The target is the ribonuclease P protein component from Myxococcota.

Target sequence: MSKEARLRQRAEYLAVQSDGTKLHGRHVLAIARKRPAPDLVGRLGITVTKKVGNAVVRNRIRRLLREWLRTNGWVPTGWDMVLVAKDSAARQLHPSDFAPDLTKILRHLS

Starting nanobody, numbered sequentially along the chain rather than by an antibody scheme: QVQLQESGGGLVQPGGSLRLSCAASGTGSNLANVGWYRQAPGKERELVASINRLEIANYAESVEGRFTISRDNVKNTLYLQMNSLKPEDTAMYYCRDQIEGSWGQGTQVTVSS

Predicted complex (target, then binder):
């Protein structure tokens, strides 16, 4: 995965979270903001706080979300999106467990 | 590494049609977000259309209604159907895996009388 497709710095996360549109799923909250130009690659950030689980659980959540998006559909061109895991994400074991959330969220970004 | 190979370019009269193909190969090539770009002489490379694996597509305003991006996830192939072609569509067309950052070598499209 190229660096271009990821939010990497705190400032980038904060910019999305301060201005982005909130889209609620059962296990995740998406916060999405249009990039300055419509031809810029879609970028993903994932936030999982310590209240959701220990490091093993948090890393599993990040892996499941990234894998589903890489395999089934990434953040659309022209968007930045931060996924914030809800507490219920800690009990999900497979990428497909997030599919209803992520499909709905991505369809709203066009 | 993802390898991308475009084909289907050529010379066509104004109002004509062409269909570009982009075959993807290599380990880990899912084409989660992929797009067609073009570069005309003396201009910067620009996004023409993009599509994700859920088939959510976006188009540049200059081609909307005339071009259709599509994909075949079994063949791992990306397509661009170009209808009602105009001289200003003349450019080298490239496919790009937007996630891995890989580019194809390009295929030339020339629209001329």

All structures and changes in binding described here were predicted by computation, and none was measured.

Trial 1 made N52->G in the binder's CDR2, and predicted binding was weaker. The asparagine had rested against target G73, and without it the variant could not be placed reliably. Glycine removes the side chain and loosens the backbone, either of which may have mattered.

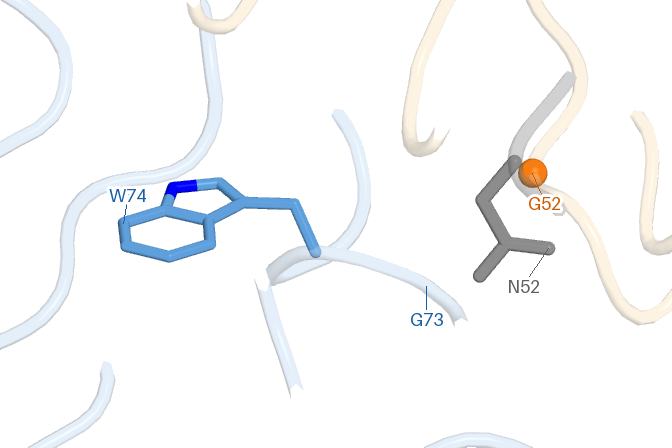
N52->G near target G73 and W74, with the old side chain in gray, the new one in orange and target residues in blue. Here and below, any dashes link polar atoms that lie close in one sampled model; the text goes by what most predictions agree on, which may be fewer bonds.

Trial 2, N33->R + Q98->E, was strongly disfavored by the calculation. In CDR1, N33 had hydrogen-bonded to the backbone of target W74 and V75, while Q98 in CDR3 had touched target V41 and bonded to T77. The variant had no dependable binding geometry. Both substitutions put charge where neutral amides had served, but their effects could not be separated.

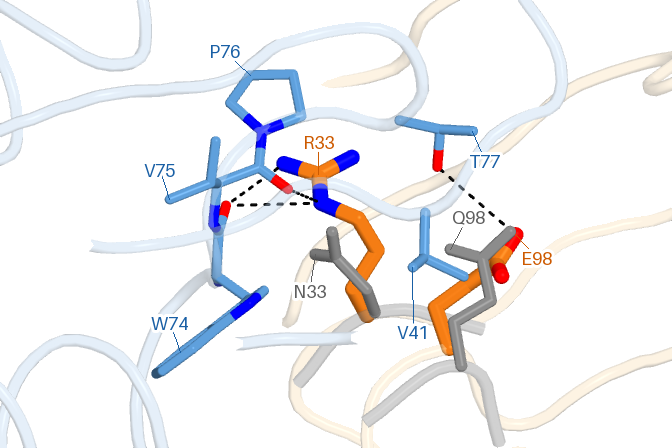
N33->R + Q98->E with target V41 and W74 to T77.

With A32->S in trial 3, predicted binding was essentially unchanged. The CDR1 alanine had leaned on target R70, whereas serine only grazed R70, G73 and W74. Its hydroxyl apparently found no useful partner, and the starting design remained the running best.

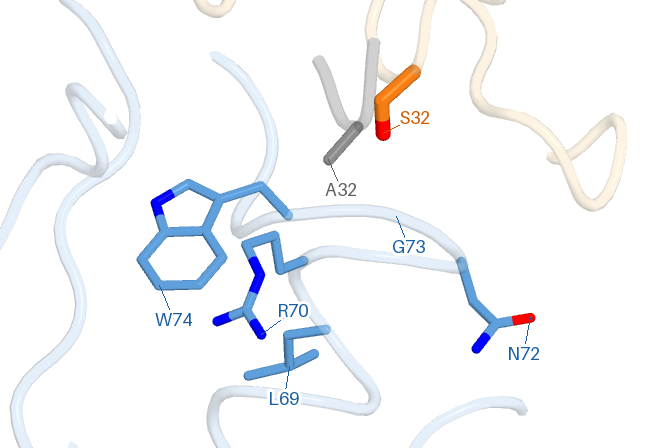
A32->S beside target R70, G73 and W74.

Trial 4 combined R53->Y + I56->D in CDR2 and gave a large predicted loss. R53 had bonded to the backbone of target T71 and lain against N72, and I56 had covered target L106, R107 and S110. No trustworthy complex emerged. Aspartate is a poor chemical match for a leucine surface, though this pair did not isolate it.

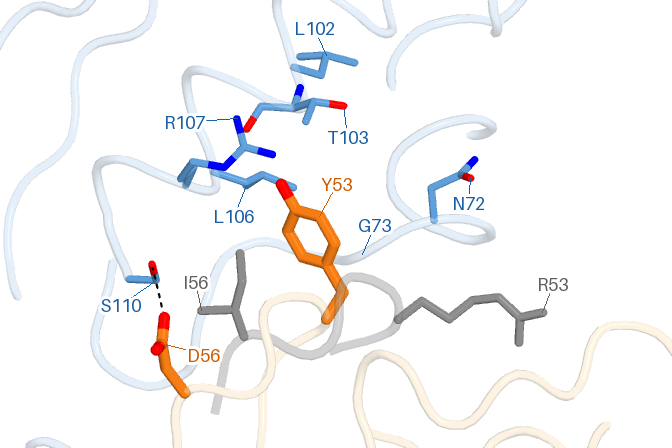
R53->Y + I56->D near target N72, L106, R107 and S110.

In trial 5, A32->P + I99->V made predicted binding much stronger. Proline kept the contact with target R70 and added a backbone hydrogen bond to W74. In CDR3, valine gave up isoleucine's contact with target M1 but still met W74 and bonded to the backbone of S2. Binder N33 traded its bond to target W74 for one to T77. Proline may have steadied CDR1, although the credit belongs to the pair, which was carried forward as the running best.

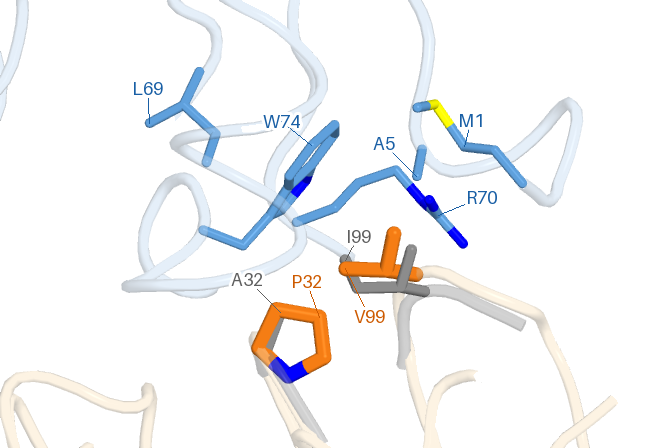
A32->P + I99->V with target M1, R70 and W74.

Trial 6, S50->G + R53->F, was expected to hurt badly. Glycine lost the CDR2 serine's hydrogen bond to target T77. Phenylalanine reached beyond target N72 to W68, G73, T103 and L106, but the binder shifted and its P32 lost hold of target R70 and W74. The wider aromatic contact evidently did not make up for the other changes.

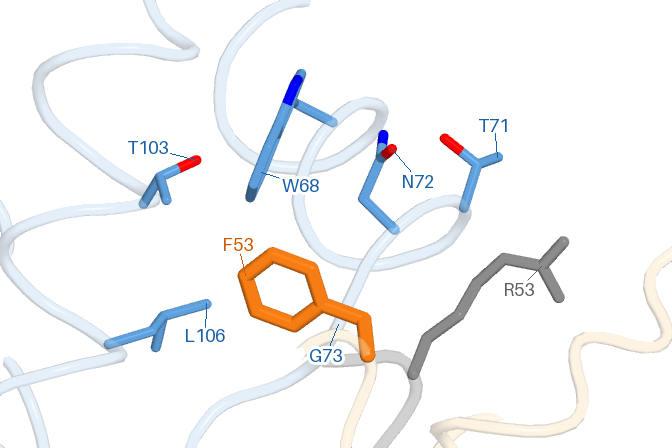
R53->F among target W68, N72, G73, T103 and L106.

Trial 7 paired R53->Y + I56->M, and the calculation rated it level with the running best, which stayed. Tyrosine remained against target N72 and added a backbone bond to it. As the binder shifted, methionine lay on target T103, L106 and R107, where isoleucine had been touching P76 and S110. Since tyrosine was tolerated here, aspartate became the likelier culprit in trial 4.

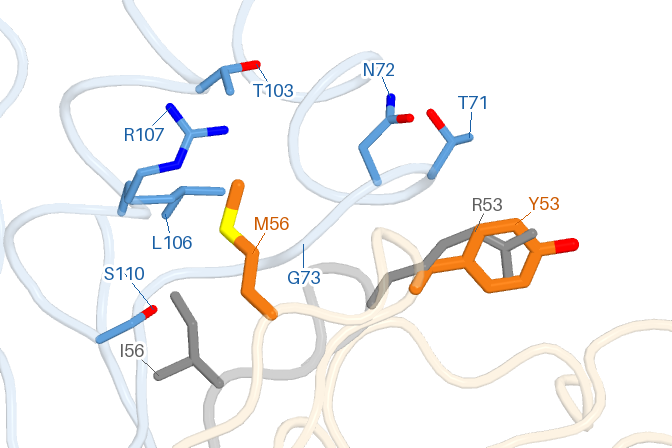
R53->Y + I56->M with target N72, T103, L106 and R107.

A large predicted loss followed I56->R + E100->Y in trial 8. The substitutions removed a nonpolar contact with target P76 and S110, along with the CDR3 glutamate's salt bridge to target R70 and hydrogen bond to the M1 backbone. The model found no convincing placement. Arginine near target R107 could be repelled, but tyrosine's share was unknown.

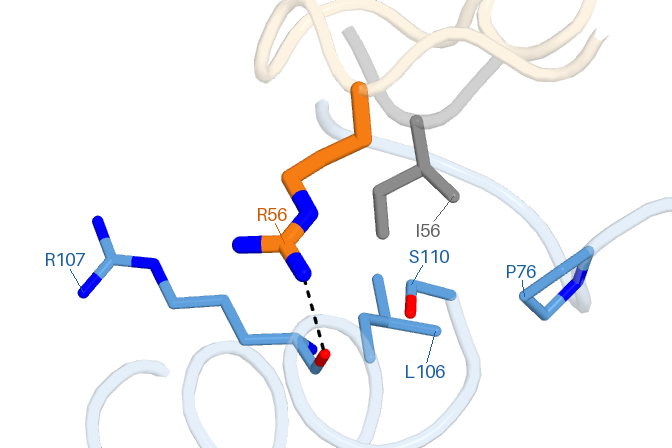
I56->R near target P76, L106, R107 and S110.

Trial 9 made R96->I + E100->Q in CDR3, and predicted binding was far weaker. The salt bridges from R96 to target E4 and from E100 to target R70 both disappeared. Isoleucine made no lasting contact, and glutamine only brushed target S2. Neither replaced what was lost, though that did not show either bridge to be indispensable.

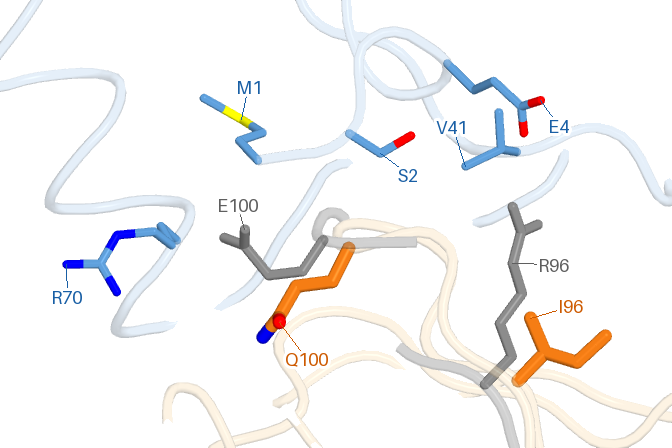
R96->I + E100->Q with target M1, S2, E4 and R70.

For trial 10, L54->I + E100->R, the result was a predicted gain. In CDR2, leucine had touched target L106, whereas isoleucine settled against W68, N72 and T103 and made a backbone bond to N72. Arginine abandoned target M1 and R70 for K3. The binder shifted, with R53 also bonding to the target's N72 backbone and N33 regaining its bond to W74. Better seating of CDR2 plausibly outweighed the lost salt bridge, and both substitutions joined the running best.

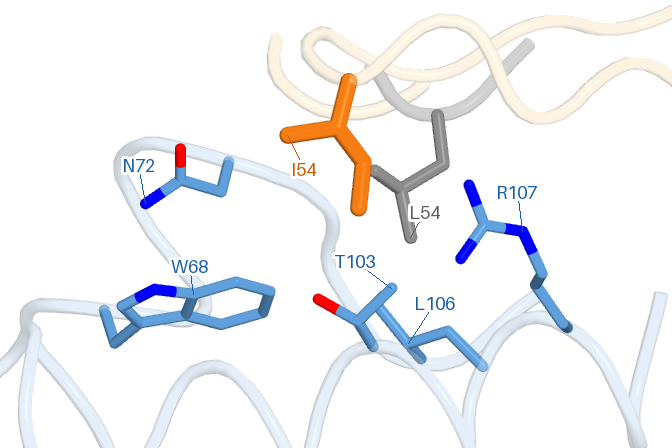
L54->I with target W68, N72, T103 and L106.

Trial 11, N58->K in CDR2, was favored by the calculation and became the running best. Lysine, like asparagine, only skimmed target S110, so local contacts did not explain the gain. Elsewhere, binder R100 picked up a contact with target S2 and a salt bridge to E4.

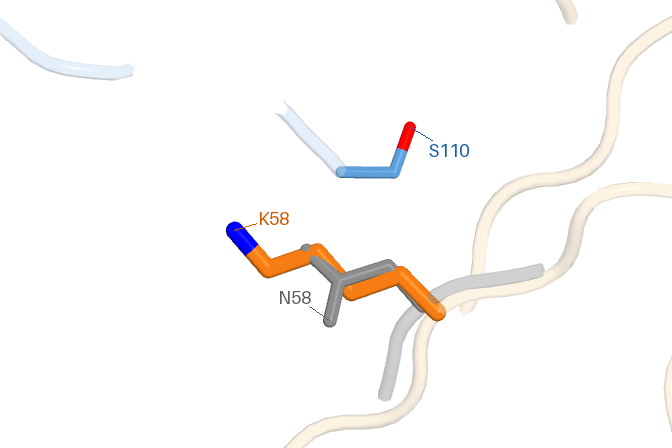
N58->K beside target S110.

Predicted binding fell with N33->L + I54->V in trial 12. Leucine touched target P76, but its side chain could not reproduce asparagine's hydrogen bonds to the W74 and V75 backbone. The smaller valine kept target W68 and N72 while losing T103 and the backbone bond to N72. Either loss could account for the decline.

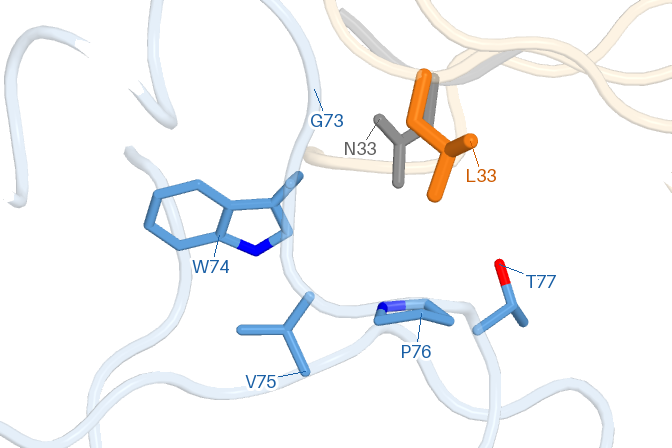
N33->L along target G73 to T77.

Trial 13 introduced N33->Y + R53->Q, with no appreciable predicted change, and was not carried forward. Tyrosine exchanged the bonds to target W74 and V75 for one to the T77 backbone and lay along G73, P76 and T77. Glutamine kept arginine's contacts with target N72 but not its bond to T71. Unlike leucine, tyrosine could still hydrogen-bond to this loop, which may explain why it was accommodated.

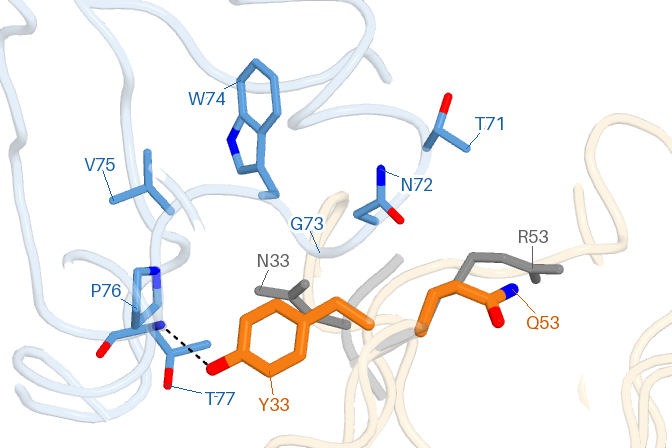
N33->Y + R53->Q with target T71 to T77.

In trial 14, N33->Y + I56->E was expected to hurt severely. The variant could not be positioned with any certainty, leaving no evidence of what replaced N33's backbone bonds or I56's contact with target L106 and R107. With tyrosine tolerated in trial 13, suspicion fell on glutamate. Every variant with a charge at binder position 56 had fared badly, suggesting that this site prefers a nonpolar side chain despite the neighboring arginine.

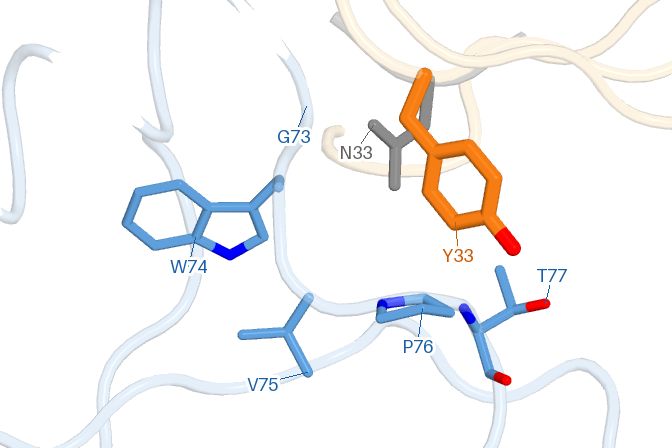
N33->Y near target G73 to T77, with the variant laid onto the earlier design's pose.

R96->S, in trial 15, left predicted binding about where it was, and the running best was retained. Arginine had by then been bonding to the backbone of target D39, and serine made no persistent contact. That bond therefore appeared dispensable.

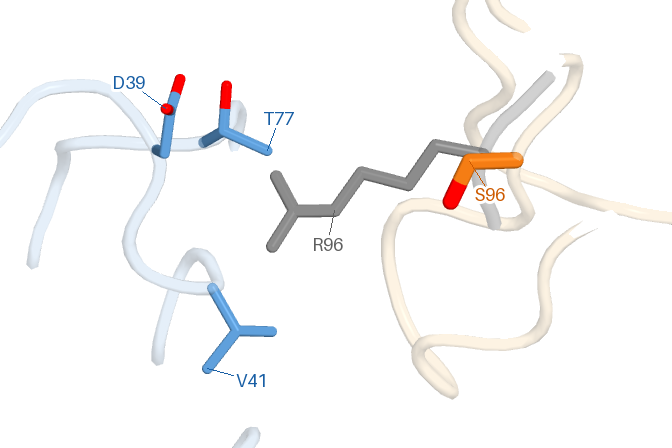
R96->S near target D39, V41 and T77.

Trial 16 made R96->L, which the calculation heavily disfavored. Leucine also lost the bond to target D39, and binder N33 lost its bond to the V75 backbone. Binder P32 and R100 parted from target R70 and S2, but they had done so with serine too. Together with the isoleucine in trial 9, this suggested that position 96 accommodates branched nonpolar side chains poorly.

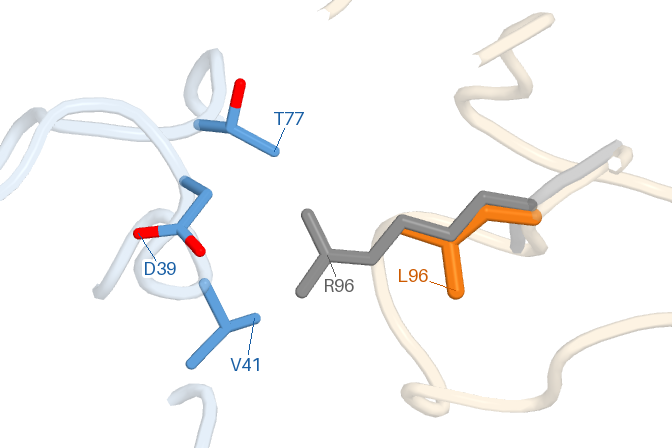
R96->L near target D39, V41 and T77.

Trial 17, N52->S, produced a predicted loss. Serine made only glancing contact with target N72 and G73, where asparagine had sat against G73, and binder R53 lost its bond to the T71 backbone. As glycine had also been disfavored, asparagine's size or amide probably helped seat CDR2.

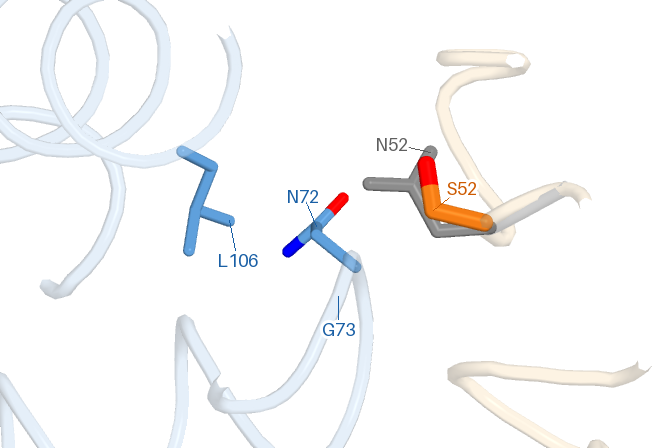
N52->S beside target N72, G73 and L106.

With N33->L + I54->L in trial 18, predicted binding was much weaker, and no reliable complex was obtained. The pair removed the amide that bonded to target W74 and V75, and reversed the substitution that had brought position 54 against target W68, N72 and T103. It differed from trial 12 only at position 54, so leucine appeared to suit that site less than valine did, at least alongside L33.

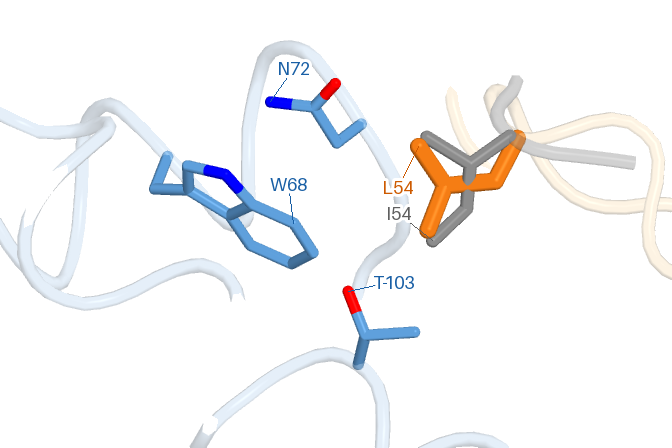
I54->L near target W68, N72 and T103, with the variant laid onto the earlier design's pose.

The best design overall came from trial 11 and carried A32->P + L54->I + N58->K + I99->V + E100->R. Its predicted binding was much stronger than the starting design's, and its interface was modelled with confidence.

Final sequence: QVQLQESGGGLVQPGGSLRLSCAASGTGSNLPNVGWYRQAPGKERELVASINRIEIAKYAESVEGRFTISRDNVKNTLYLQMNSLKPEDTAMYYCRDQVRGSWGQGTQVTVSS

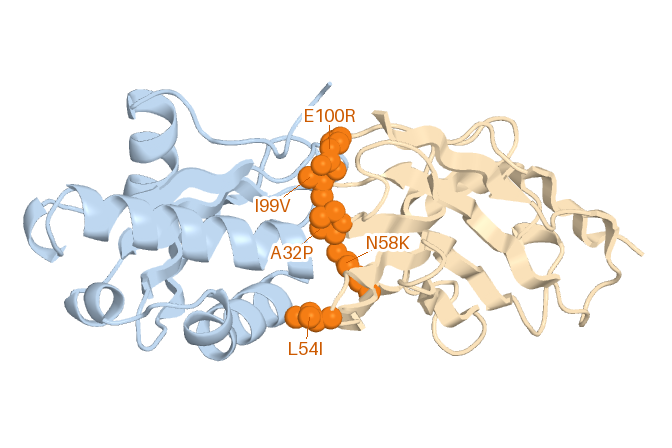
The whole final complex, with the target in pale blue, the binder in pale orange and the side chains that differ from the start as orange spheres.

The predictions favored a binder that gripped the target's stretch from R70 to T77, with hydrogen bonds directed largely at its backbone. On the binder, that meant proline at 32 against target R70 and G73, a hydrogen-bonding side chain such as asparagine at 33, and asparagine at 52 against target G73. Position 53 bonded to target N72 through its own backbone and accepted arginine, tyrosine or glutamine in the combinations tried. The adjoining helical surface favored nonpolar side chains, with isoleucine at 54 on target W68 and T103, and isoleucine or methionine at 56 on target L106 and R107. In CDR3, Q98 met target T77, V99 met W74 and R100 paired with E4. The substitutions at 32 and 99, and at 54 and 100, earned their predicted gains as pairs, while lysine at 58 helped alone without a clear contact.

The calculations argued against shrinking binder position 52 and against branched nonpolar residues at 96. On the less direct evidence of paired substitutions, they also disfavored charge at 56, leucine or arginine at 33, leucine at 54, and S50->G together with R53->F.